The starting design was a 67-residue minibinder modelled against restriction endonuclease subunit S from Helicobacter pylori, possibly a single domain of that protein. All structures and outcomes here were computed, and none rests on a binding measurement.

Target: MHKIERLLHTLAPKGVEFRKLGEVCDFQKGKSITKKAVTFGKVPVISGGRQPAYYHNEANRSGETIAISSSGVYAGYVSYWDIPVFLADSFSVSPKQKTLMPKYLFHYLTTQQDAIHATKSTGGIPHVYSKHITKFFNPHPTPRNPTRDR

Starting design: MLKEIQKELDELFDELMKIDKKIKKNLKENPKISKRRRKILKKMRKKVVKYLKYLFFFAFDFNKKNQ

The binder lay against the target with two helices. The first touched target Ile4, Leu7, Leu11, Tyr104 and His107. The second set aromatic side chains against target Leu8, Phe18, Val24 and Tyr104, while its Asp61 formed a salt bridge with target Arg19. Each round altered the template, the best design so far, and was judged against it.

## Round 1: Leu9 and Phe56

Replacing Leu9 with Arg and Phe56 with Leu was predicted to be damaging. Both original residues had packed against target Tyr104, and Phe56 also against Val24, Leu100 and Leu105. The variant could not be placed reliably. Added charge or reduced bulk may have disturbed this hydrophobic patch, and the starting design remained the template.

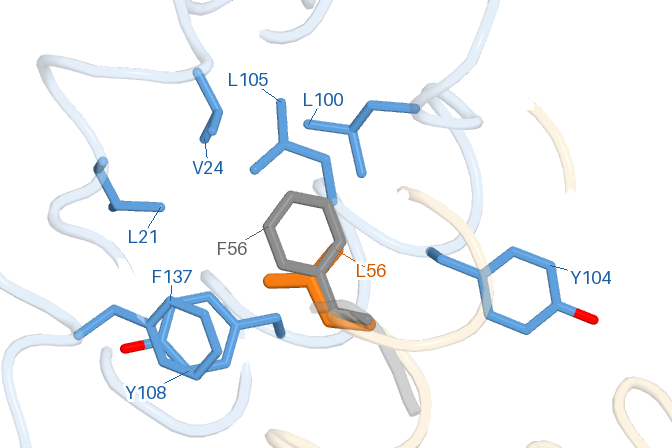
Phe56 to Leu near target Val24, Tyr104 and Leu105, with the old side chain gray, the new one orange and target residues blue. Dashes in these pictures mark polar contacts in a single prediction; the text goes by what most predictions agree on, which may be fewer bonds.

## Round 2: Leu12, Phe58 and Asn63

Leu12 to Ala, Phe58 to Gln and Asn63 to Val were together predicted to be advantageous. Ala12 largely withdrew from target Ile4 and Leu7, while Gln58 kept target Leu11 and Ala12 and added Val16. Val63 settled against target Gln97, which Asn had only grazed. No single replacement could be credited, and all three entered the template.

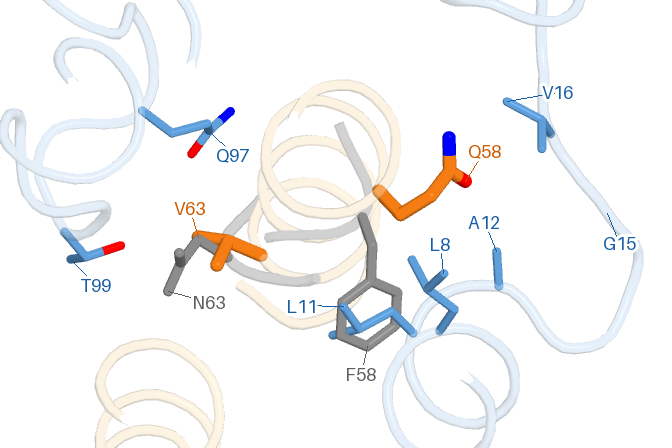
Phe58 to Gln and Asn63 to Val, with target Leu11, Ala12, Val16 and Gln97.

## Round 3: Asp20

Asp20 to Phe, in the first helix, was predicted to be strongly advantageous and was carried forward. Asp had made no lasting contact, whereas Phe packed against target Thr111, which binder Val49 and Leu52 relinquished. Threonine offers a methyl group, and covering it with a ring probably extended the nonpolar interface.

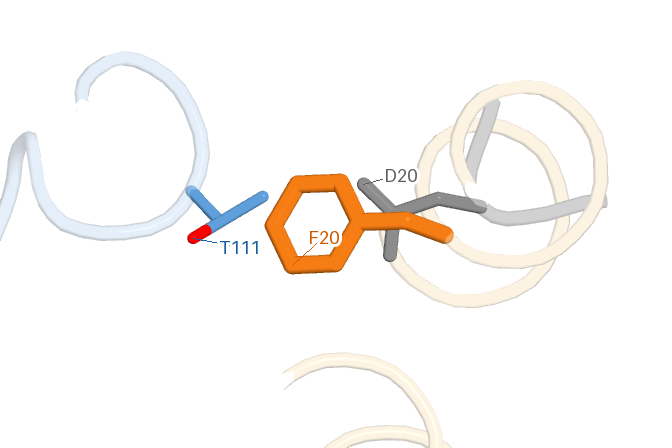
Asp20 to Phe beside target Thr111.

## Round 4: Asp61 and Val63

Severe damage was predicted for Asp61 to Asn with Val63 to Ala, and the template stood. Neutral Asn lost the salt bridge to target Arg19 and merely brushed Glu17. Ala kept target Gln97 but lost Thr99. The missing charge pair was a plausible cause, though reduced packing may have contributed.

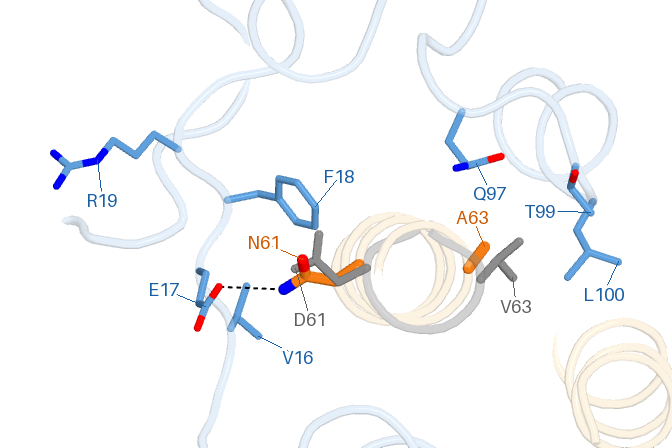
Asp61 to Asn and Val63 to Ala, with target Glu17, Arg19, Gln97 and Thr99.

## Round 5: Leu9, Glu15 and Ala59

Leu9 to Val, Glu15 to Val and Ala59 to Trp were predicted to be very damaging and were discarded. Val9 kept its partners, and position 15 stayed marginal. Trp59 exchanged target Met101 for Leu11, Leu100 and Tyr104, while binder Tyr51 and Leu55 lost target Ile4. The large ring may have displaced the second helix.

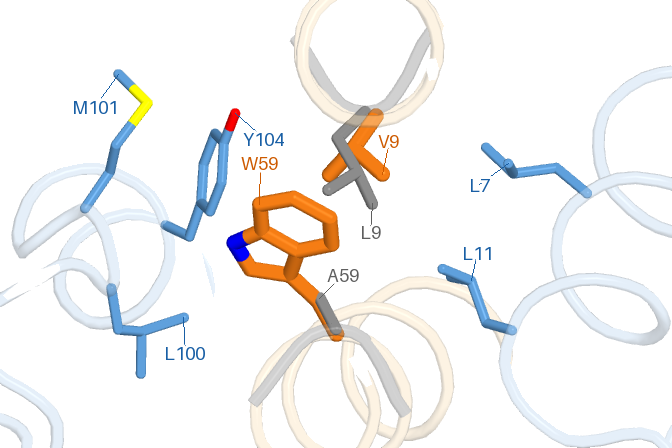
Leu9 to Val and Ala59 to Trp among target Leu7, Leu11, Met101 and Tyr104.

## Round 6: Phe13

On its own, Phe13 to Leu was predicted to be highly damaging, so Phe stayed. Leu still touched target Tyr104 and His107, although binder Leu55 lost target Ile4 and Leu7. A flat aromatic face probably suited the two target rings better than a branched aliphatic group did.

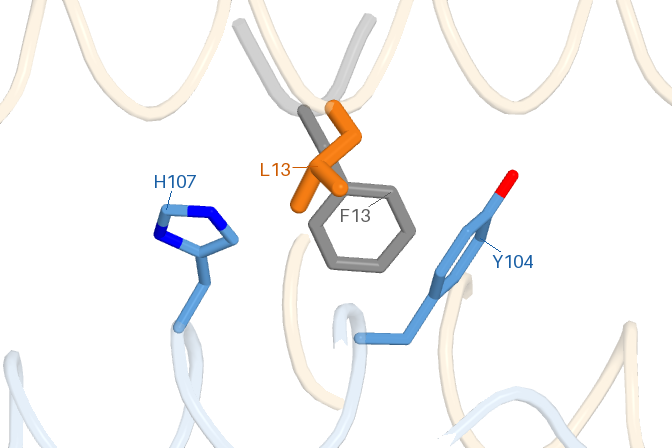
Phe13 to Leu against target Tyr104 and His107.

## Round 7: Ala12 and Lys22

The prediction for Ala12 to Leu with Lys22 to Asp was damaging, and neither was kept. Leu restored packing on target Ile4 and Leu7, but binder Leu55 lost target Ile4. Position 22 had no steady partner in either form. Crowding or the charge reversal could have been responsible; the contacts did not settle which.

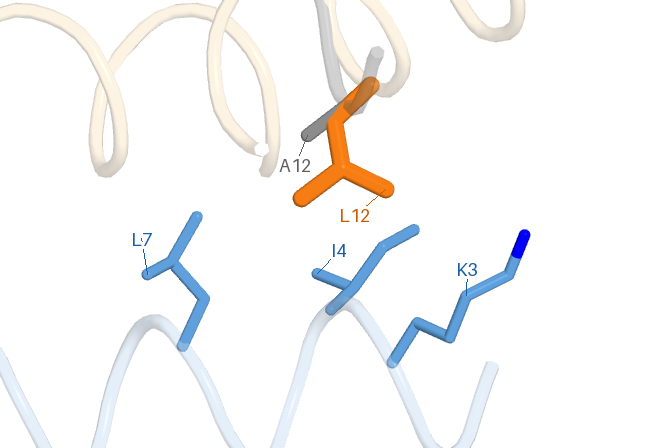
Ala12 to Leu near target Ile4 and Leu7.

## Round 8: Lys53

Lys53 to Phe was predicted to be tolerated, with no clear gain, and the template was unchanged. The ring kept target Tyr108 and Phe137 and traded Phe18 for Phe136. Lysine's hydrocarbon stem had apparently served these aromatic neighbours about as well.

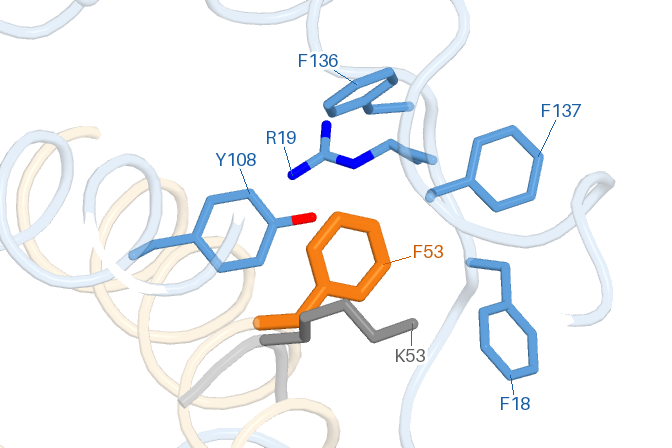
Lys53 to Phe among target Phe18, Tyr108, Phe136 and Phe137.

## Round 9: Glu15 and Met17

Glu15 to Gln with Met17 to Pro was predicted to be severely damaging and was dropped. Glu15 had scarcely reached the target, whereas Met17 had lain against its His107 and Thr111. No dependable binding arrangement emerged. Proline cannot donate a backbone hydrogen bond and may have distorted the first helix.

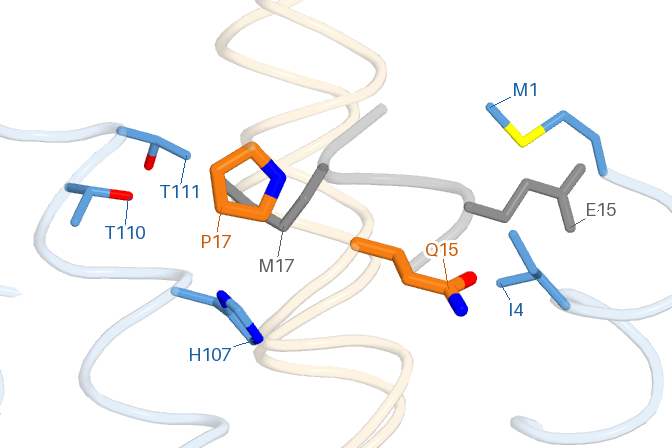
Glu15 to Gln and Met17 to Pro, laid onto the template's pose near target Ile4, His107 and Thr111.

## Round 10: Val49

Although similar in size, Val49 to Thr was predicted to be damaging, and Val remained. Val had only skimmed target Tyr108, Thr111 and Gln112. Thr packed on target Thr111, but binder Met17 lost that contact. Partly burying a hydroxyl in place of a methyl may also have carried a cost.

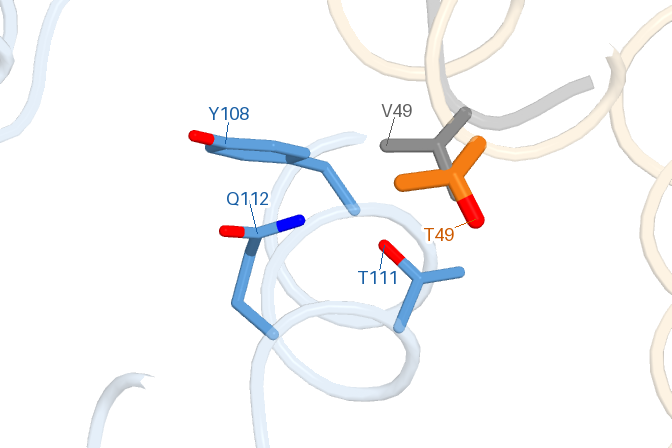
Val49 to Thr near target Tyr108, Thr111 and Gln112.

## Round 11: Gln6 and Ala59

Gln6 to Glu and Ala59 to Gln were jointly predicted to be very damaging, leaving the template intact. Position 6 gave up packing on target Leu100 for a backbone hydrogen bond with Tyr104. Gln59 added target Leu100 and Tyr104, while binder Val63 and Gln67 lost target Gln97. As with Trp, extra bulk at 59 may have shifted the helix, though neither was tested alone.

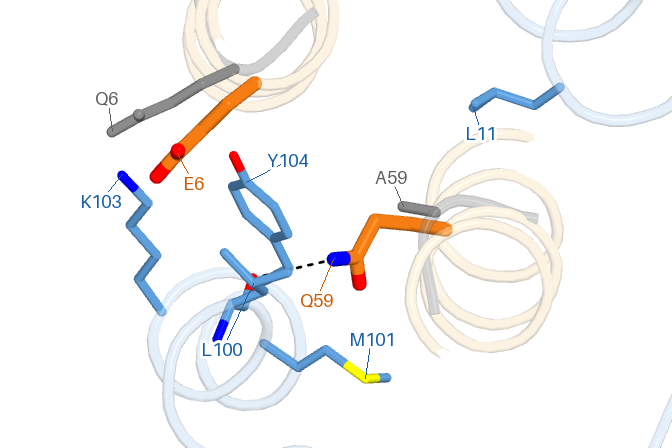
Gln6 to Glu and Ala59 to Gln, with target Leu100, Met101 and Tyr104.

## Round 12: Met17, Tyr51 and Lys53

Heavy damage was predicted for Met17 to Gln, Tyr51 to His and Lys53 to Gln, so none was adopted. His51 kept target Met1 but lost Ile4, Leu8 and Glu5, including the hydrogen bond to Glu5. Gln17 lost target Thr111, and Gln53 lost target Phe18 and Phe137. The combined loss of packing probably explained the result.

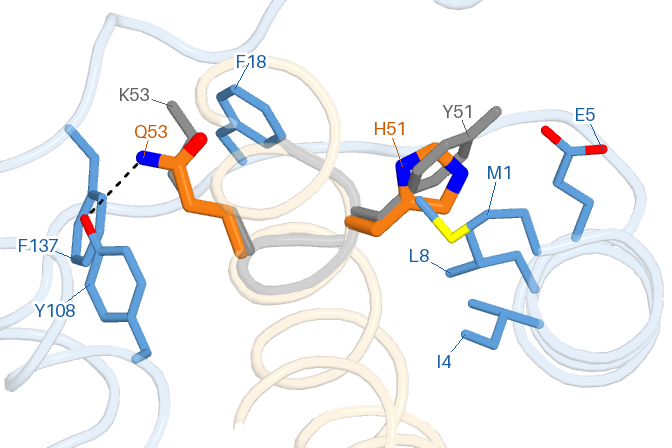
Tyr51 to His and Lys53 to Gln, with target Ile4, Glu5, Leu8, Phe18 and Phe137.

## Round 13: Gln67

At the binder's C terminus, Gln67 to Glu was predicted to be tolerated, without displacing the template. Glu kept the hydrogen bond to target Gln97 and added one to Thr99. At a flexible chain end, such bonds may gain little over bonds to water.

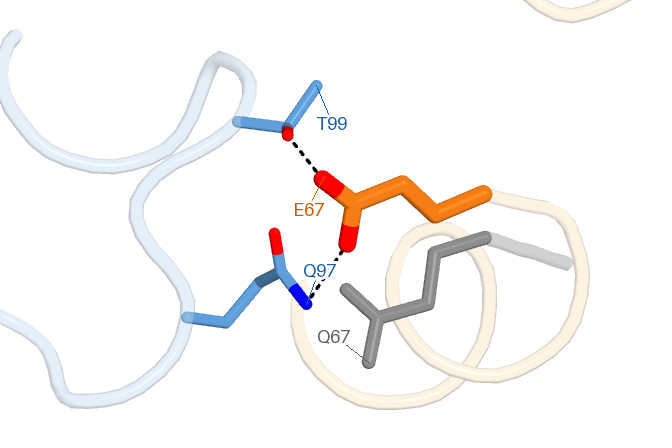
Gln67 to Glu beside target Gln97 and Thr99.

## Round 14: Lys50, Tyr54 and Leu55

Lys50 to Glu, Tyr54 to Lys and Leu55 to Arg were predicted to be highly damaging and were set aside. Lys50 had been peripheral, but Tyr54 had covered target Leu8 and Phe18, and Leu55 target Ile4, Leu7 and Leu8. The variant's position on the target was uncertain, plausibly because charged groups now faced that nonpolar surface.

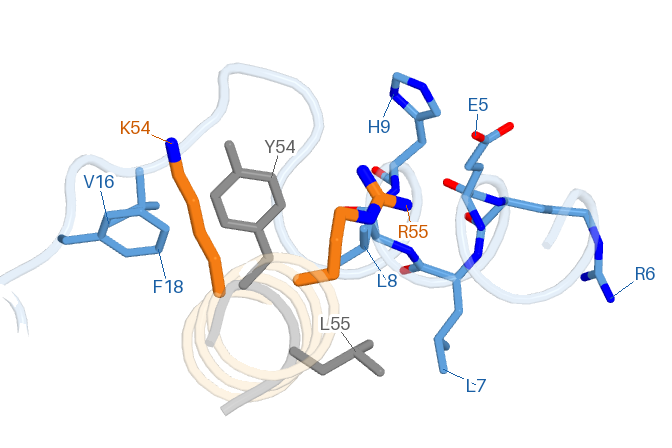
Tyr54 to Lys and Leu55 to Arg, laid onto the template's pose near target Leu7, Leu8 and Phe18.

## Round 15: Lys21 and Phe60

Lys21 to Phe with Phe60 to Tyr was predicted to be advantageous, and both joined the template. Unlike Lys, Phe21 packed on target Thr110, which binder Met17 now reached too. Tyr60 kept target Val24, Gln97 and Met101, lost Lys96, and hydrogen-bonded to the Gln97 backbone. Either the wider packing or the new hydroxyl could have helped.

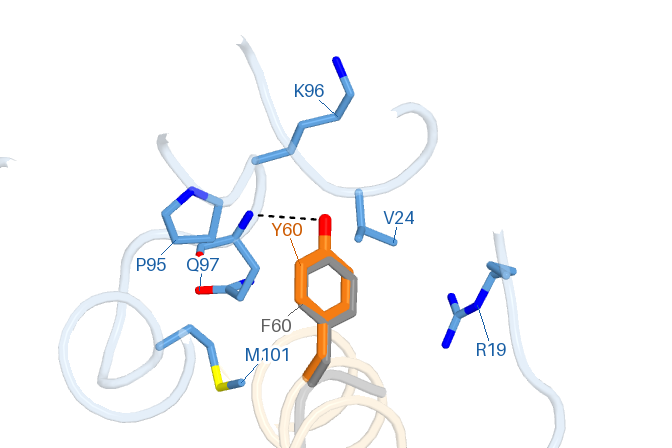
Phe60 to Tyr among target Val24, Lys96, Gln97 and Met101.

## Round 16: Lys53 and Gln58

Together, Lys53 to Ser and Gln58 to Phe were predicted to be advantageous and were retained. Ser53 kept target Phe18 and Phe137 but lost Tyr108, and the restored Phe58 packed only on target Leu11. Binder Ile19 and Lys47 gained target Met1. A better overall seating was possible, but the local contacts did not explain the gain.

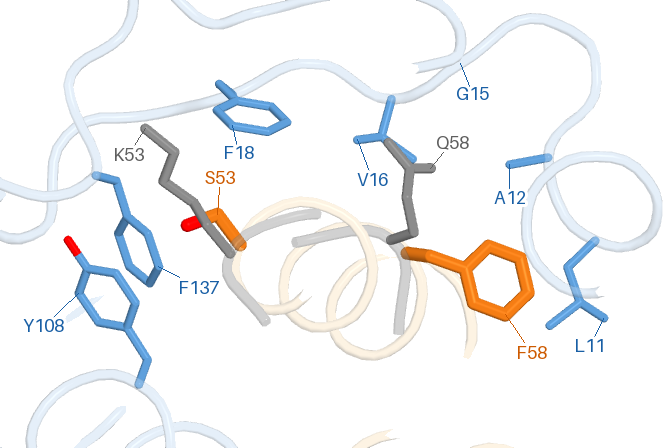
Lys53 to Ser and Gln58 to Phe, with target Leu11, Phe18, Tyr108 and Phe137.

## What the predictions favor

The best design came from round 16: MLKEIQKELDEAFDELMKIFFKIKKNLKENPKISKRRRKILKKMRKKVVKYLSYLFFFAYDFVKKNQ

It carried Ala12, Phe20, Phe21, Ser53, Tyr60 and Val63 in place of the starting residues. It was predicted to be far better than the start, with a confidently modelled interface.

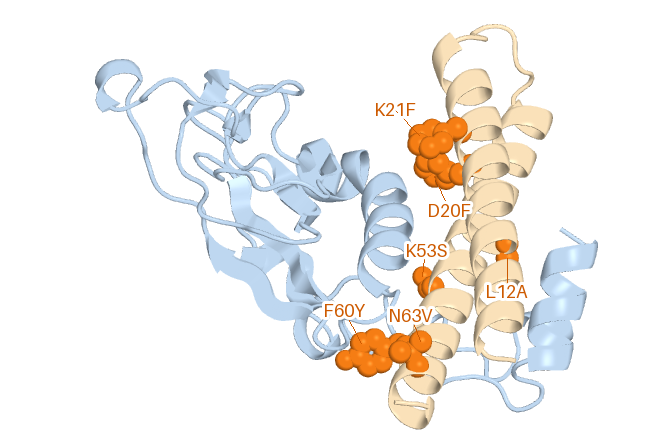
The final complex, with the target pale blue, the binder pale orange and side chains that differ from the start as orange spheres.

The predictions favored broad nonpolar coverage by both helices. On the first, the clearest evidence supported aromatic rings at binder position 13, against target Tyr104 and His107, and at position 20, against target Thr111. Leu9, Met17 and Phe21 extended that face. On the second, Tyr51, Tyr54 and Leu55 covered target Leu8, while Phe56, Phe57 and Tyr60 covered the surface around target Phe18, Val24 and Met101. Binder Asp61 paired with target Arg19, and Tyr51 hydrogen-bonded to target Glu5.

Mostly on the evidence of combined replacements, the predictions also favored Ala at binder positions 12 and 59 and Val at 49 and 63, while 53 and 67 allowed variety. They disfavored charges on the hydrophobic patches, proline within a helix, smaller substitutes for the aromatic residues at 13, 51 and 56, and bulk that added local contacts at its neighbours' expense.